# Design review: a minibinder for a bacterial hydrogenase maturation protease

Target, hydrogenase maturation protease: MKVLVMGLGNLLMNDDAVGVLAVQELKKLYRDTDTLRIIDGGTLGLDLIHYLEWADKLIIVDGVNLNLPAGTVVRIEGEDINVVFESKLSPHQMGLKDILLAAELIDCRPSDIVLFGIQTKNIDMEMNLSEEVKNNLPKLLDHVSKEIESFLR

Starting binder: MSRIKRIIRQLIRIIKSGPSPEARRRFFELIEELIEEAKGEDPELRKKVFELAEFLIREFLSQ

Folding the sequences together gives this model.
């Protein structure tokens, strides 16, 4: 079982940075192995195809805009992933839907995809997380870690 | 379906290699082939291929 964890976001856009920041924290807890890779996917574009071809399981970590209280952590899988990619991810989640479509059409889409999202408060050109997102980042990390460990057993 | 897969992989490779007059000619030649191959597929697959082609064209032209 090969697990890819991918953080998305823009470090320059406060709460939109949360997925990348989460990956930075996860890299302190886990090392890349033959069965686990943890990457910042926000700048890779079509280079993501290489990582998707390797993976059996994809775990996405990103900010979401689902009209929930700021800092709310959610787990989204299955058909609901596509709905979230259309309109509910941060405004700088560019091209992931289309890259996953490419992977599907070339028979390299991971069979199991899950998104761990955190409801953002602010998406502005600032560097700091909102207090609500900052305070709930450990909960997001705990949920992602449990997902990683459930597949590595 | 295997020809569609091969054309998509070639298009991605051309985008990654960067723009040139030769790459532009080859890219749009492959887009035409992709669209033609998709016409022989069921409506759901055809729609997906057209959506991806549109995305790949934007990616190529934005270089």

All structures and effects described here are predictions from a structural model, plausible but untested by experiment.

## Trial 1: I8L+R9A

I8L+R9A is predicted to weaken binding greatly relative to the starting design, which serves as the template until a variant improves on it. In the template, I8 rests on target L105 and I106, while R9 touches target I106 and forms a salt bridge with E53. The variant has no reliable pose, and the two changes cannot be judged separately.

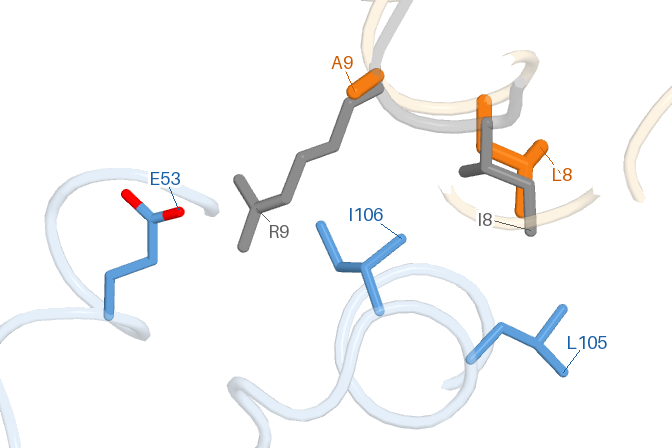
I8L+R9A near target E53, L105 and I106, with old side chains gray, new ones orange and target residues blue. These views use one predicted model apiece and draw its polar contacts as dashes; a bond that most other predictions lack is treated as absent in the text.

## Trial 2: R9N+L52V

R9N+L52V leaves predicted affinity about level, and the template stays. Binder N9 loses the salt bridge to target E53, while the smaller V52 still reaches target L101, A102 and L105. Other contacts shift, and a new salt bridge from binder R58 to target D98 may help offset the losses.

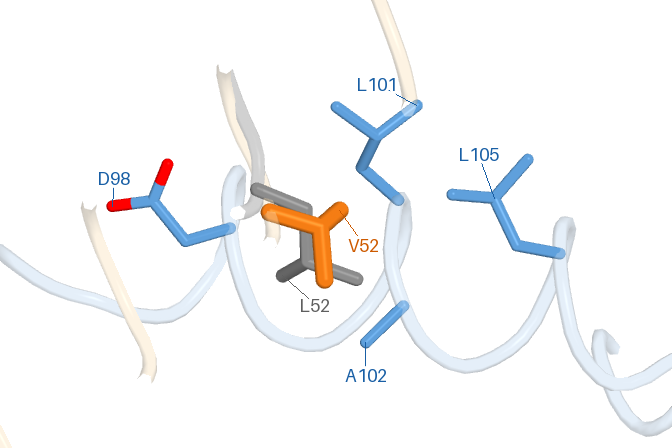
L52V with target D98, L101, A102 and L105.

## Trial 3: M1V+K16Y

With M1V+K16Y, predicted affinity falls. Binder position 1 lets go of target L105, and Y16 lies against target D47 without lysine's charge pairing. Binder I12 also parts from target L46, and any of these losses could contribute.

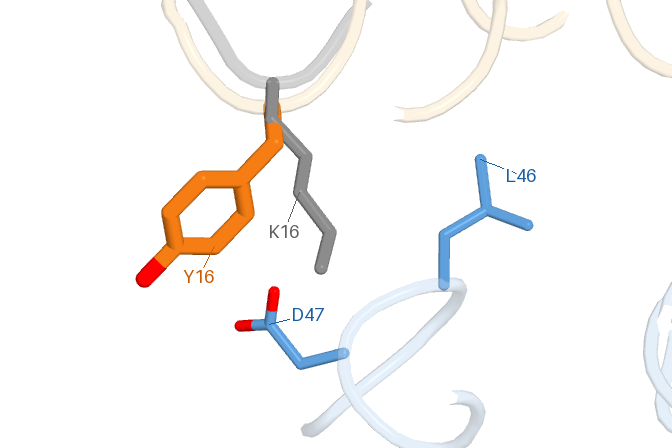
K16Y beside target L46 and D47.

## Trial 4: R9K+K16W+F55L

R9K+K16W+F55L is predicted to weaken binding. It alters the binder's partners for target E53 and D47 and removes the ring lying on target G95 and D98. The variant cannot be placed with confidence, so its contacts are unknown.

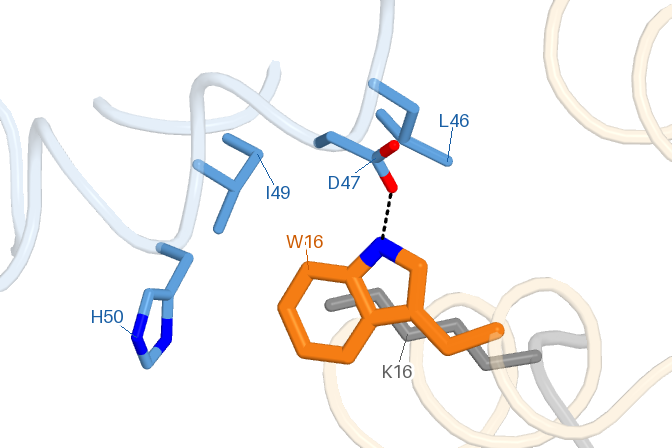
K16W among target L46, D47, I49 and H50.

## Trial 5: K16A+L45V+K48V

K16A+L45V+K48V lowers predicted affinity. Binder L45 only grazes target L105, but the lysines pair with target D47 and E104. Removing both charges may be the cost, though there is no dependable pose to confirm it.

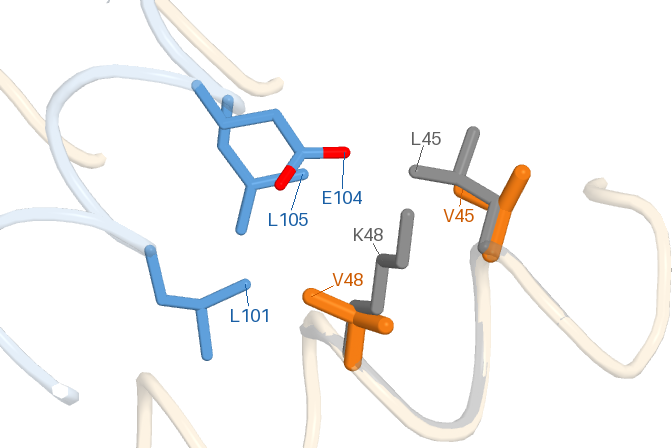
L45V+K48V, overlaid on the template's pose, with target L101, E104 and L105.

## Trial 6: K48N+F55Y

Predicted affinity drops with K48N+F55Y. Binder K48 lays its long stem across target L101 and L105 and offers its charge to E104, which a short, neutral asparagine is unlikely to reproduce. Tyrosine adds a hydroxyl to the ring that faces target G95 and D98 in the template, but the new pose is uncertain.

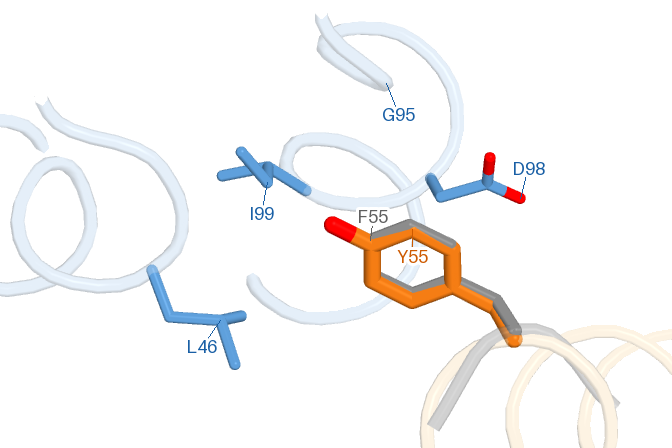
F55Y with target L46, G95, D98 and I99.

## Trial 7: M1L+R9P

M1L+R9P is expected to weaken binding. The original residues meet target L105, I106 and E53, and no clear pose emerges for their replacements. Proline lacks a backbone amide hydrogen and may distort the binder's first helix.

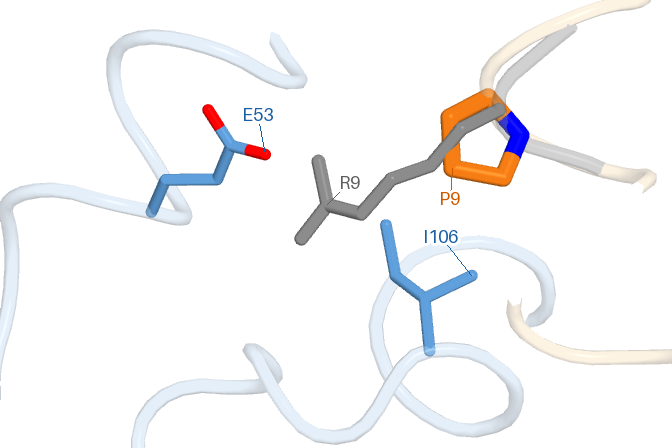
R9P near target E53 and I106.

## Trial 8: K5S+L45I+K48Y

For K5S+L45I+K48Y, predicted affinity falls sharply. Serine shortens the binder side chain that reaches target I106, and tyrosine cannot form a salt bridge with target E104. With the pose unresolved, the size of the fall goes unexplained.

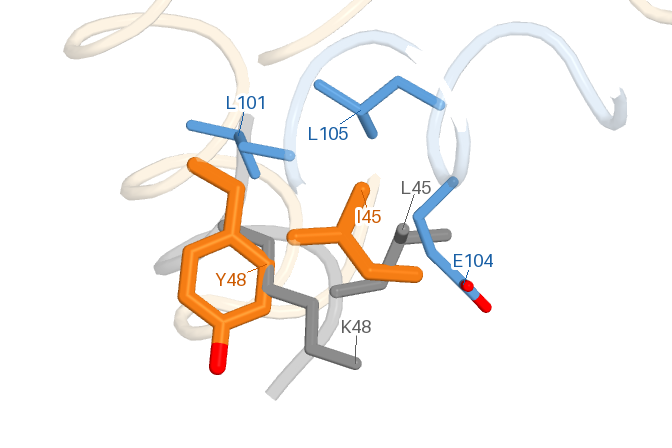
L45I+K48Y with target L101, E104 and L105.

## Trial 9: K48I+E51H

K48I+E51H brings predicted affinity down. In the template's third helix, K48 and E51 both touch target L101 and pair with target E104 and K97, respectively. Losing that charge match is a plausible cause, although the variant's placement is unreliable.

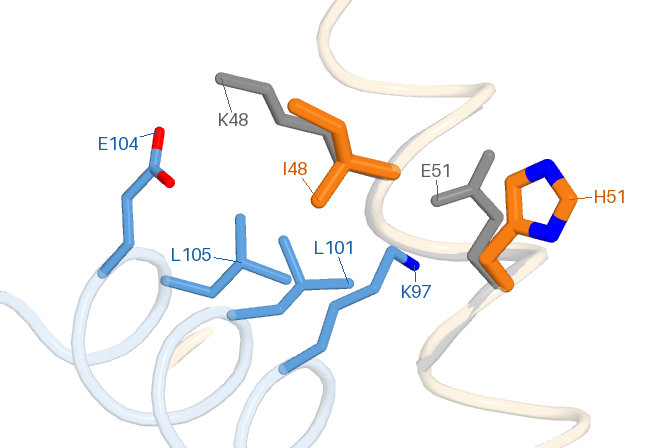
K48I+E51H, overlaid on the template's pose, with target K97, L101, E104 and L105.

## Trial 10: R9P+K48L+E51D

R9P+K48L+E51D is predicted to weaken binding severely. It puts proline in a binder helix, removes the partners of target E53 and E104, and shortens the acid that reaches target K97. These effects may add up, but the model settles on no trustworthy complex.

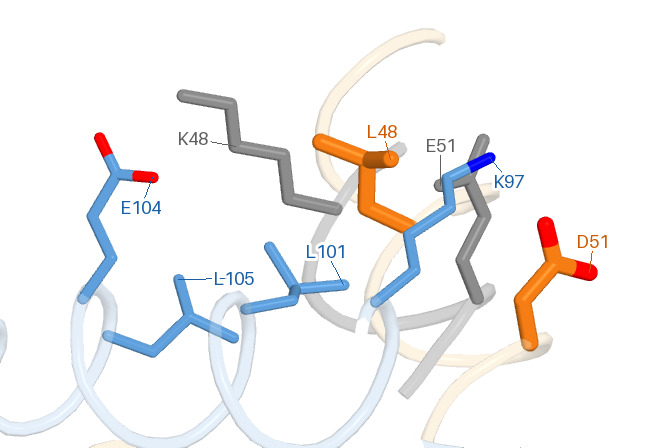
K48L+E51D near target K97, L101, E104 and L105.

## Trial 11: I8H+E51D+L52I

Predicted affinity falls steeply with I8H+E51D+L52I. Binder I8 and L52 together cover target L101, A102, L105 and I106. Polar histidine may suit this hydrophobic patch poorly, though the new contacts cannot be read reliably. Branching near the backbone at binder position 52 is a less likely cause, since valine is tolerated in trial 2.

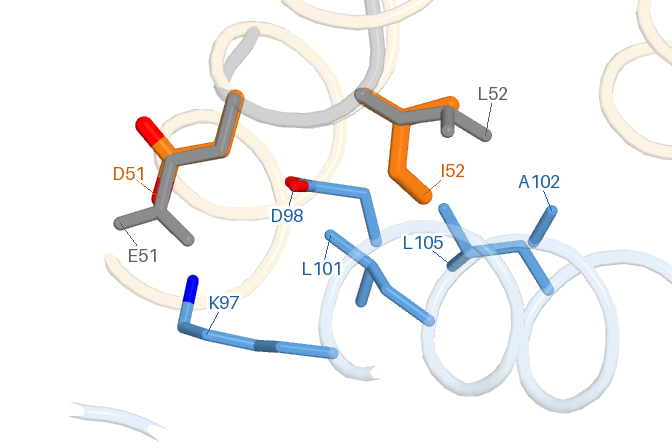
E51D+L52I, overlaid on the template's pose, with target K97, D98, L101, A102 and L105.

## Trial 12: K16L+E51Q

K16L+E51Q is predicted to strengthen binding and becomes the template. Binder L16 trades the salt bridge for packing against target L46, D47 and H50. Binder Q51 gives up target K97, hydrogen-bonds to D98 and stays on L101. Binder I12 also gains target I49, and F55 gains target I99. Broader packing may outweigh the lost charge pairs, but neither change is tested alone.

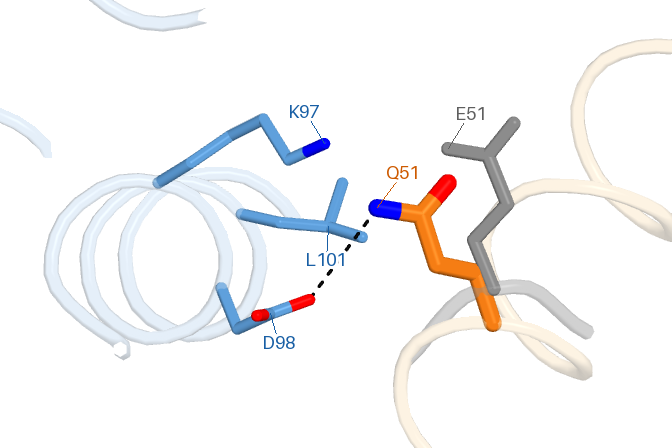
E51Q with target K97, D98 and L101.

## Trial 13: K5T+F55V+L56F

With K5T+F55V+L56F, predicted affinity rises, and all three changes join the template. Where binder L56 only brushes target L46, F56 sits against L46 and M94. The smaller V55 leaves target G95 and I99 for M94, keeping D98. Binder T5 exchanges the lysine's salt bridge to target D107 for a hydrogen bond to the target L105 backbone, while Q51 loses its bond to target D98. Moving the ring one position along may cover the hydrophobic surface better, though threonine could also contribute.

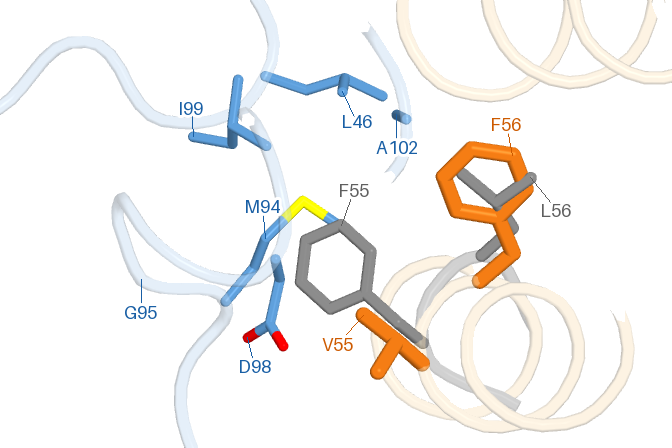
F55V+L56F among target L46, M94, G95, D98, I99 and A102.

## Trial 14: T5K+R6E

T5K+R6E makes little difference to predicted affinity and is not kept. Binder K5 regains the salt bridge to target D107 in place of the backbone hydrogen bond, and position 6 has no lasting contact either way. This suggests that the gain in trial 13 comes mostly from F55V+L56F.

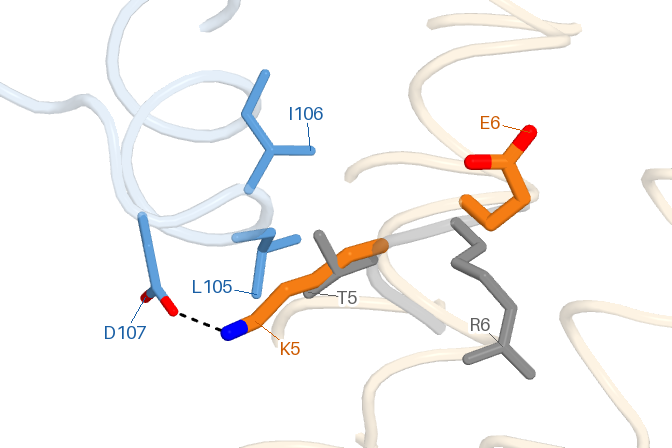
T5K+R6E with target L105, I106 and D107.

## Trial 15: R9F+Q51M

R9F+Q51M is predicted to weaken binding markedly, so the template stands. Binder F9 still touches target I106 but loses arginine's hydrogen bond to that backbone and its salt bridge to target E53. Binder position 51 only skims target L101 before and after, while I12 and L16 separate from target I49 and H50. Since trial 2 tolerates losing the salt bridge, the bulky ring may also be shifting the first helix, though Q51M could share the cost.

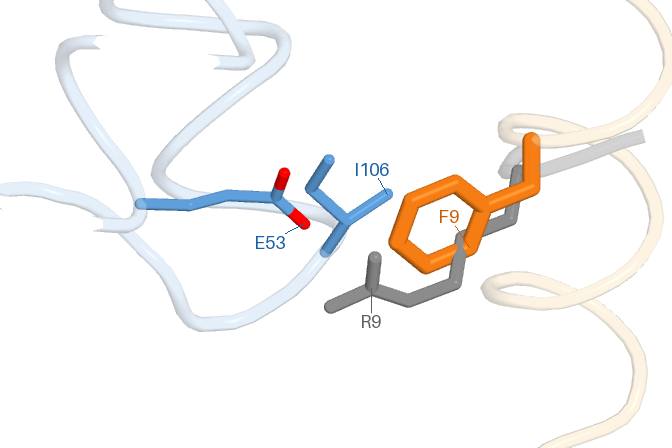
R9F beside target E53 and I106.

## Trial 16: R24T+E32D+R58Y

R24T+E32D+R58Y raises predicted affinity and is carried forward. Binder R58 hardly reaches target P91 and H92, whereas Y58 settles against H92. Elsewhere, binder L16 loses target H50. The tyrosine is the likeliest contributor, but positions 24 and 32, which make no steady target contact, could act through the binder's second helix.

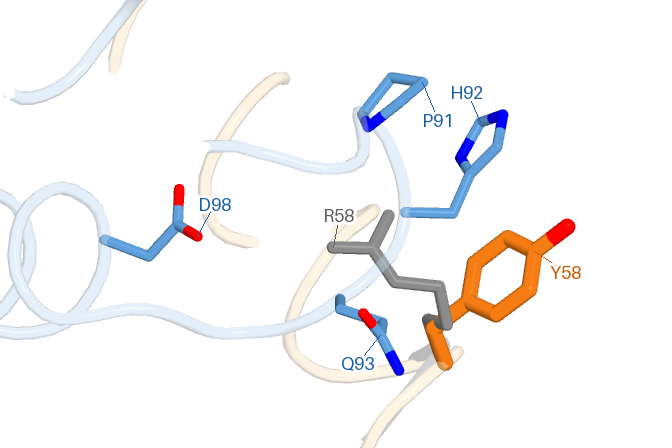
R58Y with target P91, H92, Q93 and D98.

## What the predictions favor

The best design carries K5T+K16L+R24T+E32D+E51Q+F55V+L56F+R58Y and is predicted to bind far more strongly than the start.

Final binder: MSRITRIIRQLIRIILSGPSPEATRRFFELIDELIEEAKGEDPELRKKVFQLAEVFIYEFLSQ

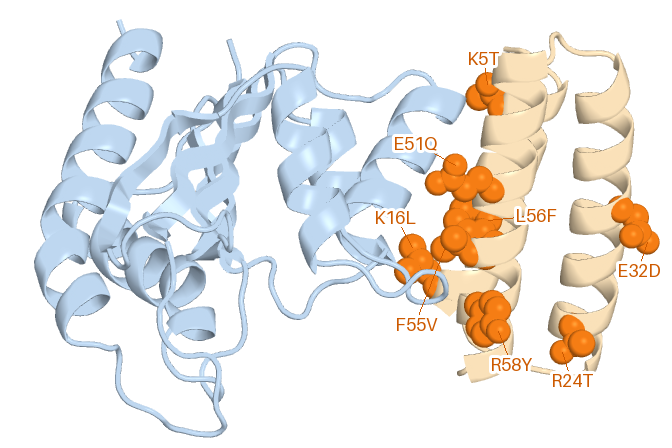
The final complex, with the target pale blue, the binder pale orange and side chains that differ from the start as orange spheres.

The predictions favor a hydrophobic face built from the binder's first and third helices. Aliphatic I8, V49 and L52 cover the target patch around A102, L105 and I106, while binder I12, I15 and L16 gather around target L46. A small hydrophobic residue at binder position 55 with an aromatic one at 56 reaches target M94, as does binder E59, and tyrosine at 58 extends the interface to target H92.

Among the binder's polar positions, the predictions favor keeping R9 opposite target E53 and K48 opposite target E104. Position 5 accepts threonine or lysine, and 51 accepts neutral glutamine alongside L16. They argue against proline or phenylalanine at 9, histidine at 8, aromatic residues at 16 and replacing K48, although each of these warnings rests on combined changes.